# Shaping a nanobody for a chagasin-domain protein

Our target is a proteinase inhibitor I42 chagasin domain-containing protein from Chloroflexota, possibly just one domain of it. The site spans several strands and neighboring loops, mixing hydrophobic and polar side chains.

Target sequence: MPGSVWRITSPKANETLDGVLPIVGTADFRPEDVQFYKFELGMPRADNPNEFDWVTLGETRNTPVINGQMEWLYANGLPPGTYILRLILVQWDGNYVGQPYEVAFTIAR

Our starting nanobody, 125 residues long: QVQLVESGGGSVQAGGSLRLSCAASGKLSDSQTVGWFRQAPGKEREGVAALPVRDGSPYYADSVKGRFTVSLDNAKNTVYLQMNSLKPEDTALYYCAAIRLVRDESGRYYWLFYWGQGTQVTVSA

Structure prediction before any mutation:
Amino acid sequence: MPGSVWRITSPKANETLDGVLPIVGTADFRPEDVQFYKFELGMPRADNPNEFDWVTLGETRNTPVINGQMEWLYANGLPPGTYILRLILVQWDGNYVGQPYEVAFTIAR
Amino acid sequence: QVQLVESGGGSVQAGGSLRLSCAASGKLSDSQTVGWFRQAPGKEREGVAALPVRDGSPYYADSVKGRFTVSLDNAKNTVYLQMNSLKPEDTALYYCAAIRLVRDESGRYYWLFYWGQGTQVTVSA
């Protein structure tokens, strides 16, 4: 959708994470174009760590955010591995706006 | 199954204090996070405070940092939220939560939130 902006500013790509932390960034859209945004976490598969099982993180949100906190990431509950966090804007017809914004991160221990 | 029961809500004037309690019926695992969320009328539910059960640092929403303190008494399986310097914008239904990543029988992961029923906090000007 023209005029929609979505990105994750924190966590940064390839950061090592722990604890509970905010997902910071932008989900700026017109409510008539975008029904909600959501986060998904790509969980590495044990049998093939290059494949991911996608899991909804938190609740769907419909209030636009510019350079602010959007959701909490509970990194303390994650096993060691490399994960992908993605931000998705969902239109009223159920289709995605463009491509999800993705960032990879690591849990060391 | 963990059941959570909140208590300690009520009405208070701005500047006042309240302490919320959340009794858990079952053992909280070291991989869980416990915390408090709130929802004001017409607004989305938002995180207030979170505390990893194992050896974690608490995390607070910016709007409550310095005023609210979350803690866990492992012996009593009880999570607390001490709320000081309360403001009218803190008025909301407060929920206790326990958050765990689980894997179902088919091998799919999901985030499991155990929610209490909520306790009302009302702060008058």
């Amino acid at each position: 959708m023209p005029g929609s902006v979505w990105r994750i500013t924190s966590p940064k790509a390839n950061e090592t994470l722990d604890g509970v932390l905010p997902i910071v960034g932008t989900a700026d859209f017109r409510p008539e174009d975008v029904q909600f945004y959501k986060f998904e976490l790509g969980m590495p598969r044990a049998d093939n760590p290059n494949e991911f099982d996608w899991v909804t993180l938190g609740e769907t949100r419909n209030t636009p955010v510019i350079n602010g906190q959007m959701e909490w990431l509970y990194a303390n509950g994650l096993p060691p591995g490399t994960y992908i966090l993605r931000l998705i804007l969902v239109q009223w017809d159920g289709n995605y706006v463009g491509q999800p914004y993705e960032v990879a991160f690591t849990i060391a221990r | 199954q963990v059941q959570l029961v909140e208590s300690g809500g009520g009405s208070v004037q701005a500047g006042g204090s309240l302490r919320l309690s959340c009794a858990a019926s079952g053992k909280l695992s070291d991989s869980q996070t416990v915390g408090w969320f709130r929802q004001a009328p017409g607004k989305e539910r938002e995180g207030v405070a979170a505390l990893p059960v194992r050896d974690g640092s608490p995390y607070y929403a910016d709007s409550v940092k310095g005023r609210f303190t979350v803690s866990l008494d492992n012996a009593k399986n009880t999570v607390y939220l001490q709320m000081n310097s309360l403001k009218p914008e803190d008025t909301a239904l407060y929920y206790c939560a326990a958050i765990r990543l689980v894997r179902d029988e088919s091998g799919r992961y999901y985030w499991l939130f155990y929610w209490g029923q909520g306790t009302q906090v009302t702060v008058s000007a």

Every structure and binding effect here is a prediction, and any could be mistaken. Numbering is sequential along each chain and follows no antibody scheme.

At the start, the binder's CDR3 loop covers target Met43, Leu57, Tyr74 and Leu78. CDR2 lies against target Val20 and Trp72, CDR1 reaches target Asn76, and the framework meets target Glu59 and Arg61. All mutations are in the binder, and each variant is built on and compared with the best design so far.

## 1. Positions 103 and 109

We begin in CDR3 with Arg103→Lys and Tyr109→Trp, and predicted binding is about the same. Neither residue at 103 holds a steady contact, and either ring at 109 rests on target Met43. We keep the starting design.

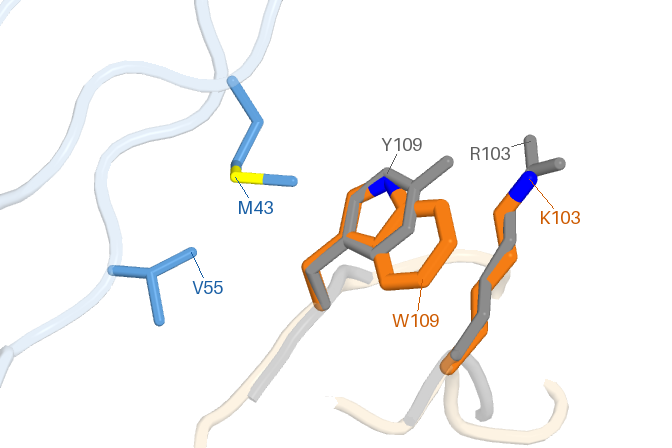
Tyr109→Trp and Arg103→Lys with target Met43 and Val55; close-ups show old side chains in gray, new ones in orange and target residues in blue. Here and below, any dashes link polar atoms that lie close in one sampled model; the text counts only contacts that most of the models share.

## 2. Positions 50 and 101

Ala50→Asp in CDR2 with Leu101→Tyr in CDR3 is strongly disfavored by the calculation. Ala50 sat against target Val20 and Trp72, and Leu101 against target Met43 and Leu78. No reliable arrangement emerges now, perhaps because both hydrophobic contacts receive polar groups.

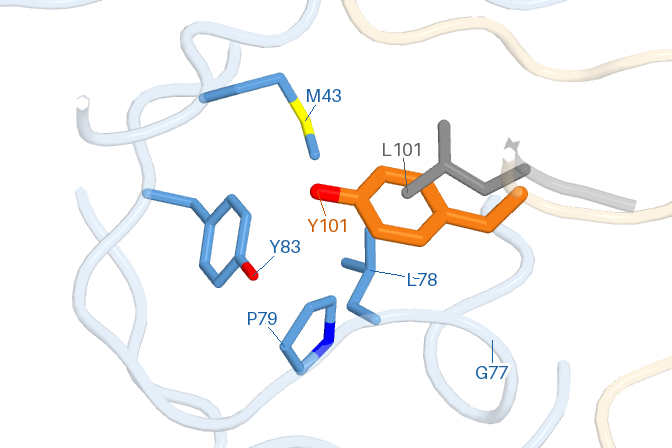
Leu101→Tyr, laid onto the earlier pose, with target Met43, Leu78 and Pro79.

## 3. Positions 109 and 110

Tyr109→Gln and Tyr110→Gln leave the prediction essentially level. Gln109 still lies on target Met43, position 110 still only grazes target Val55, and binder Trp111 adds target Leu41 and Val55. These two rings seem dispensable, but we adopt neither mutation.

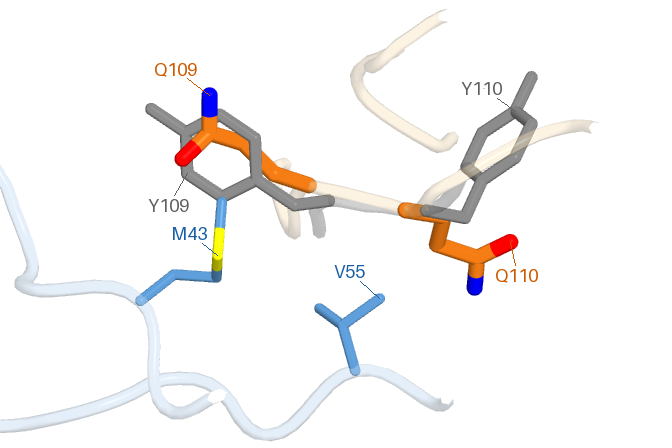
Tyr109→Gln and Tyr110→Gln with target Met43 and Val55.

## 4. Positions 99 and 101

With Ile99→Tyr and Leu101→Ile, the nanobody is predicted to bind much more weakly. Position 99 keeps target Tyr74, but 101 loses target Met43, and binder Thr33, Ala50 and Pro52 each lose a contact. The altered shapes may unseat neighboring loops.

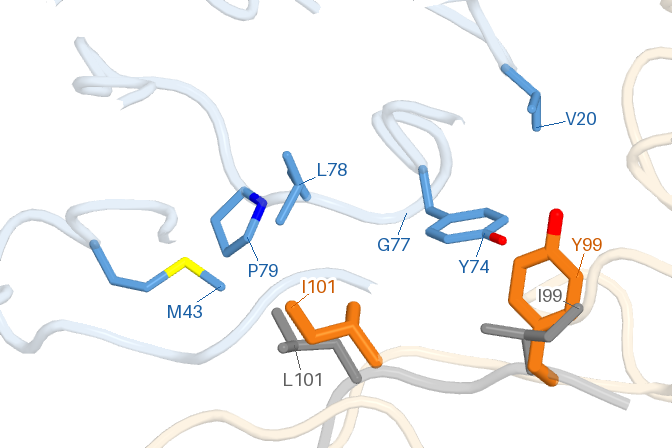
Leu101→Ile and Ile99→Tyr with target Met43, Tyr74 and Leu78.

## 5. Positions 109 and 113

Tyr109→Val with Phe113→Ile makes little predicted difference. Val109 merely brushes target Met43, and Ile113 gives up the phenylalanine's contact with target Tyr74. Neither contact appears essential, and the starting design stays.

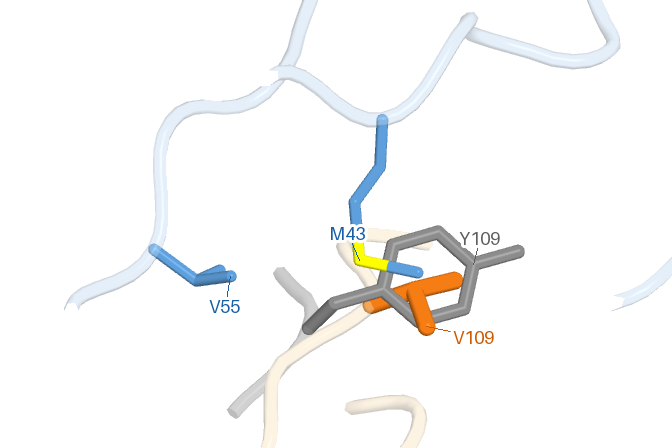
Tyr109→Val with target Met43 and Val55.

## 6. Positions 31, 33, 50 and 101

Ser31→Tyr and Thr33→Ile in CDR1, together with Ala50→Val and Leu101→His, come out behind in the prediction. Isoleucine cannot make Thr33's hydrogen bond to target Asn76, although the backbone of binder Gln32 forms one. His101 loses target Met43, and two hydrogen bonds to target Gln69 vanish. Any of these losses could contribute.

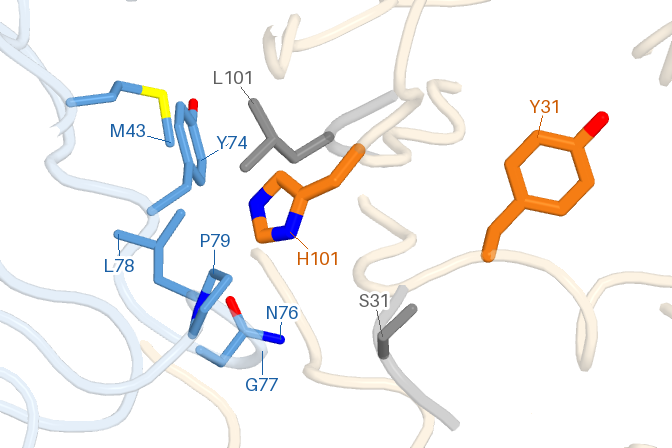
Leu101→His and Ser31→Tyr with target Met43, Asn76, Gly77 and Leu78.

## 7. Positions 99, 101, 108 and 113

Ile99→Leu, Leu101→Asn, Arg108→Pro and Phe113→Tyr are predicted to destabilize the complex severely. The original residues covered target Tyr74, Met43 and Leu78, while the new ones yield no trustworthy pose. A polar amide facing that hydrophobic surface is one suspect, and proline's constraint on the loop another.

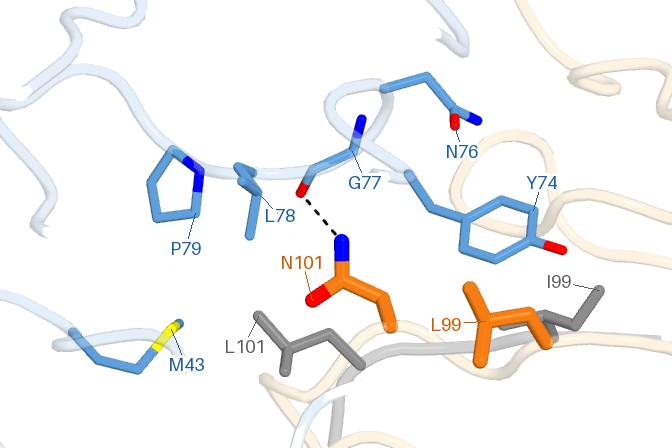
Leu101→Asn and Ile99→Leu with target Met43, Tyr74 and Leu78.

## 8. Positions 99 and 109

For Ile99→Val with Tyr109→Trp, the calculation shows no clear preference. Valine keeps target Tyr74 and tryptophan keeps target Met43, so a slightly smaller branched side chain seems adequate at 99. We stay with the starting design.

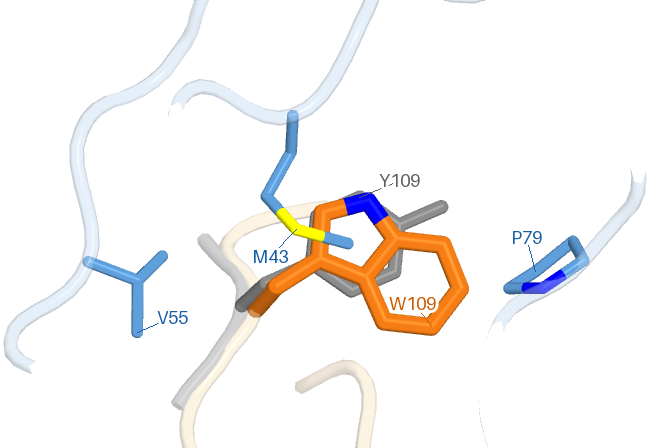
Tyr109→Trp with target Met43, Val55 and Pro79.

## 9. Positions 101 and 109

Pair Leu101→Phe with Tyr109→Trp, and the nanobody is predicted to bind more tightly. Both residues keep their earlier contacts and also reach target Pro79, plausibly covering more hydrophobic surface. Trp109 brought no gain in earlier pairings, but Phe101 is untested alone. We carry both forward.

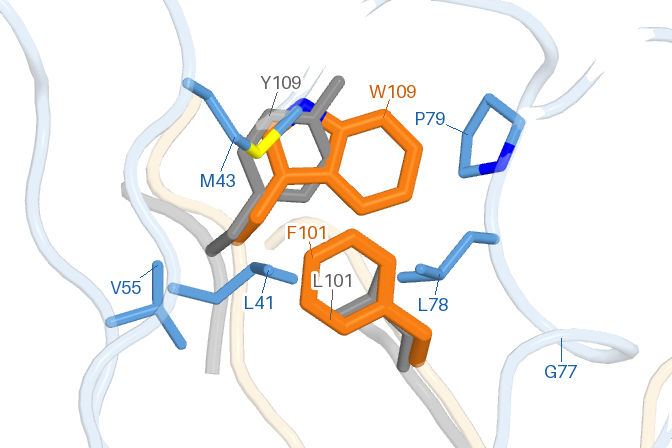
Leu101→Phe and Tyr109→Trp with target Met43, Leu78 and Pro79.

## 10. Positions 33 and 99

Thr33→Lys with Ile99→Asn falls far behind in the prediction. Both original residues pressed against target Tyr74, and Thr33 hydrogen-bonded to target Asn76. The variant finds no dependable placement; a long charged chain and an amide may suit that aromatic surface poorly.

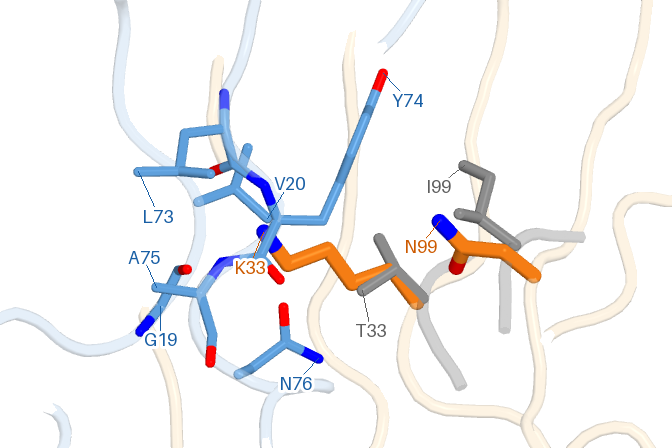
Thr33→Lys and Ile99→Asn, laid onto the earlier pose, with target Tyr74 and Asn76.

## 11. Positions 32, 33, 99 and 113

Next come Gln32→Arg, Thr33→Asn, Ile99→Val and Phe113→Pro, which the calculation heavily disfavors. Three of the replaced residues touched target Tyr74, and the new pose is too uncertain to read. Val99 was tolerated earlier, so suspicion leans toward the other mutations or their combination.

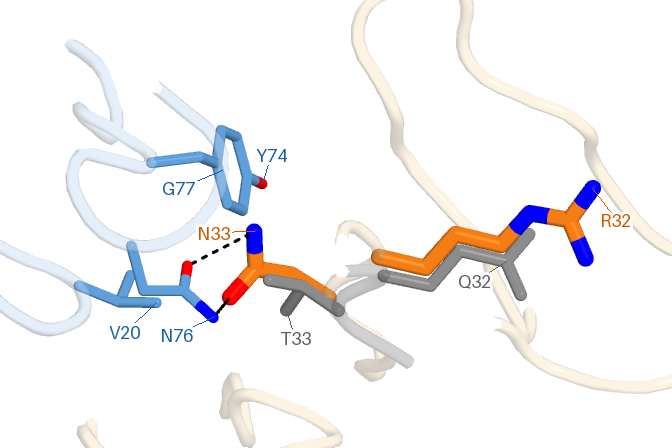
Thr33→Asn and Gln32→Arg with target Tyr74 and Asn76.

## 12. Positions 31 and 101

Ser31→Asp with Phe101→Ser is predicted to bind more weakly. Position 31 stays peripheral, while serine only skims target Met43 and Leu78 and loses Pro79, probably leaving that patch underfilled. Binder Arg108 also approaches target Arg45, a possible repulsion.

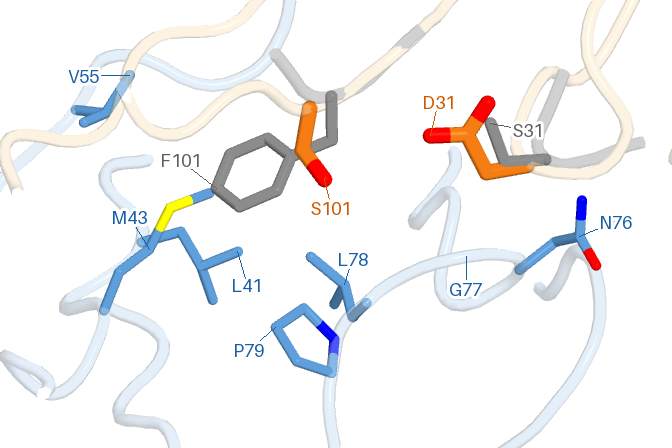
Phe101→Ser and Ser31→Asp with target Met43, Asn76, Leu78 and Pro79.

## 13. Positions 31 and 32

After Ser31→His and Gln32→Leu, predicted binding hardly moves. The old residues only grazed target Asn76, and the new ones make no lasting contact, as we might expect at an interface's rim. Neither is kept.

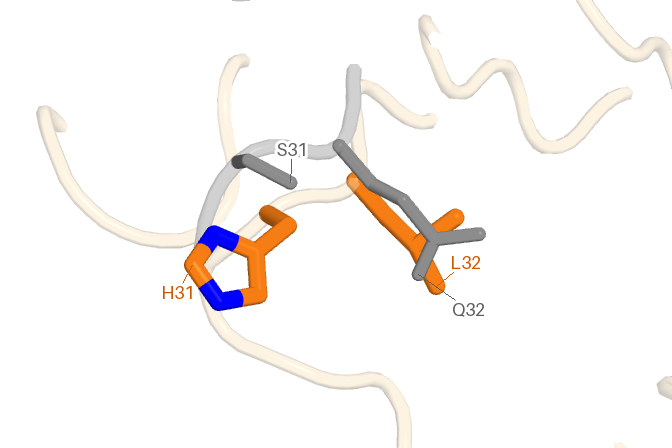
Ser31→His and Gln32→Leu, with no target residue close enough to draw.

## 14. Positions 31, 52, 101 and 110

Ser31→Arg, Pro52→Arg, Phe101→Leu and Tyr110→Phe finish roughly even in the prediction. Arg52, in CDR2, forms a salt bridge with target Asp18, while Leu101 loses target Met43 and Pro79. Gains and losses may cancel, and the best design so far stands.

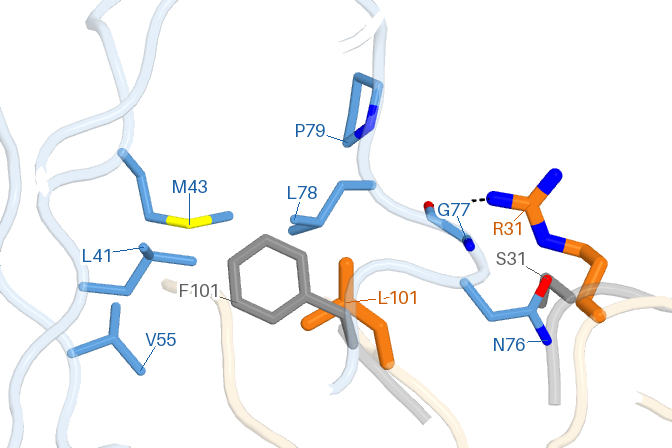
Phe101→Leu and Ser31→Arg with target Met43, Asn76, Leu78 and Pro79.

## 15. Positions 32 and 113

Gln32→Tyr with Phe113→Met is favored by the calculation. Their own contacts don't explain why: Tyr32 has no steady partner, and Met113 loosens the contact with target Tyr74. Binder Phe101 trades target Pro79 for Leu57 and Gly77, so the benefit may be indirect. Both mutations go forward.

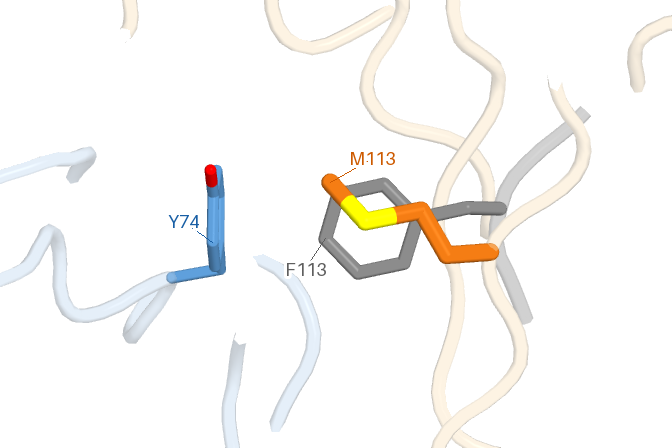
Phe113→Met with target Tyr74.

## 16. Positions 52, 59, 103 and 107

Together, Pro52→Trp, Tyr59→Glu, Arg103→Gln and Gly107→Leu are predicted to destabilize the complex. In CDR2, positions 52 and 59 both lose target Val20, and Glu59 puts a charge against target Pro22 and Trp72. That may be costly, though the marginal CDR3 positions could also matter.

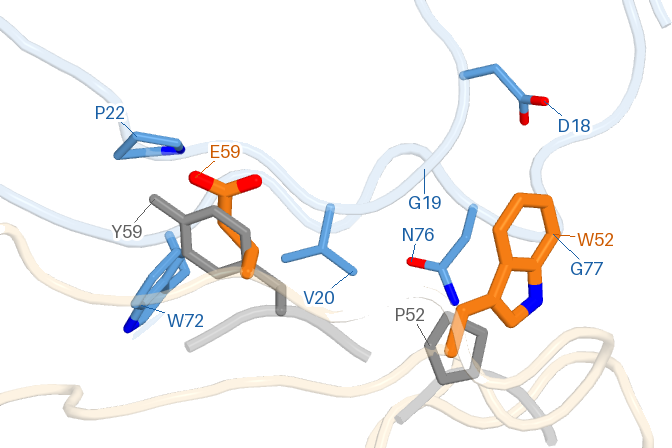
Tyr59→Glu and Pro52→Trp with target Asp18, Val20, Pro22 and Trp72.

## 17. Positions 52, 102, 111 and 112

Pro52→Val, Val102→Ala, Trp111→Phe and Leu112→Glu come out ahead in the prediction. The smaller ring at 111 keeps target Leu57 and Tyr74 and adds Thr56 and Gly58, suggesting a closer fit. Framework Glu44 gains a hydrogen bond to target Thr63. Val52 loses target Val20, while 102 and 112 remain without steady contacts. We cannot divide the credit, and keep all four.

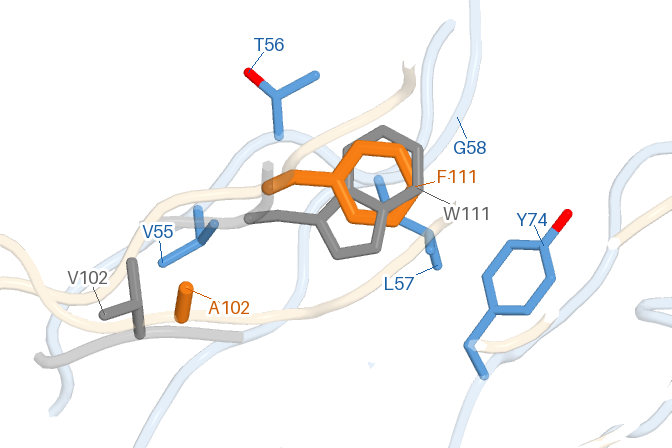
Trp111→Phe and Val102→Ala with target Thr56, Leu57, Gly58 and Tyr74.

## 18. Positions 33 and 101

Thr33→Ser with Phe101→Trp neither gains nor loses appreciably in the prediction. Serine preserves the hydrogen bond to target Asn76 but leaves Tyr74. Tryptophan covers much the same hydrophobic patch as phenylalanine, swapping packing against target Tyr74 for a hydrogen bond to its backbone. We adopt neither.

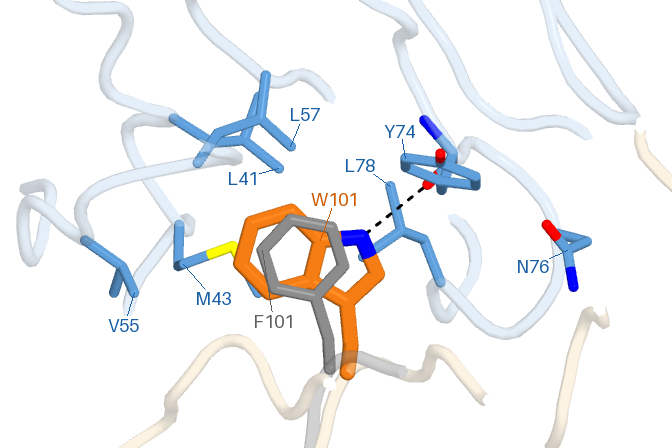
Phe101→Trp with target Leu41, Met43, Val55, Leu57, Tyr74 and Leu78.

## 19. Positions 33, 54, 59 and 110

With Thr33→Ser, Arg54→Ser, Tyr59→Ile and Tyr110→Trp, predicted binding is much as before. Ser33 retains target Tyr74 and Asn76, Ile59 retains target Val20 and Trp72, and the other two positions contribute little contact. Hydrophobic bulk may suffice at 59. These mutations are not kept.

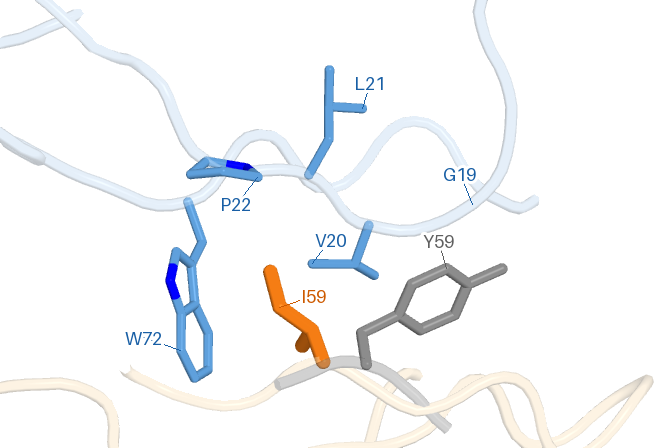
Tyr59→Ile with target Val20, Leu21 and Trp72.

## What this target wants

The best design overall is variant 17, which has a confidently modelled interface and is predicted to bind much more tightly than the start. It carries Gln32→Tyr, Pro52→Val, Leu101→Phe, Val102→Ala, Tyr109→Trp, Trp111→Phe, Leu112→Glu and Phe113→Met.

Final sequence: QVQLVESGGGSVQAGGSLRLSCAASGKLSDSYTVGWFRQAPGKEREGVAALVVRDGSPYYADSVKGRFTVSLDNAKNTVYLQMNSLKPEDTALYYCAAIRFARDESGRWYFEMYWGQGTQVTVSA

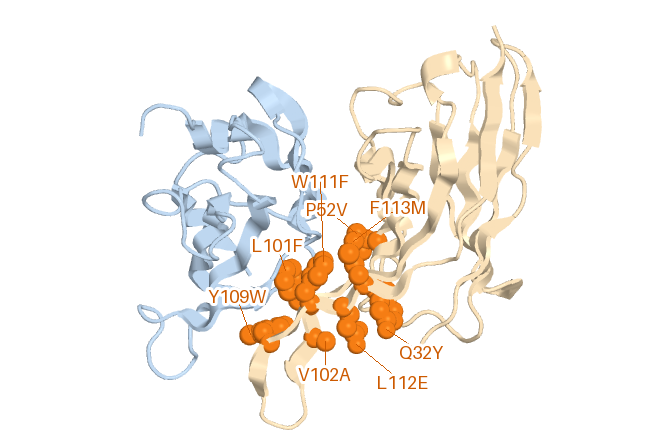
The final complex, with the target pale blue, the binder pale orange and side chains that differ from the start as orange spheres.

The predictions favor a hydrophobic center: phenylalanine or tryptophan at binder 101 against target Leu41, Met43, Val55, Leu57 and Leu78, with phenylalanine at 111 over target residues 56 to 58. Beside target Tyr74, they favor isoleucine or valine at 99, and threonine or serine at 33, where the hydroxyl reaches target Asn76.

Binder 59 suits tyrosine or isoleucine against target Val20 and Trp72. Framework Glu44 and Arg45, never varied, supply hydrogen bonds to target residues 61 to 63 and a salt bridge to target Glu59. Binder positions 31, 109 and 110 look permissive.

As for what to avoid, the predictions disfavor variants with small or polar residues at 101, bulky or polar ones at 99, no hydroxyl at 33, or acids at 50 or 59. Each came with other mutations, so these cautions remain inferences.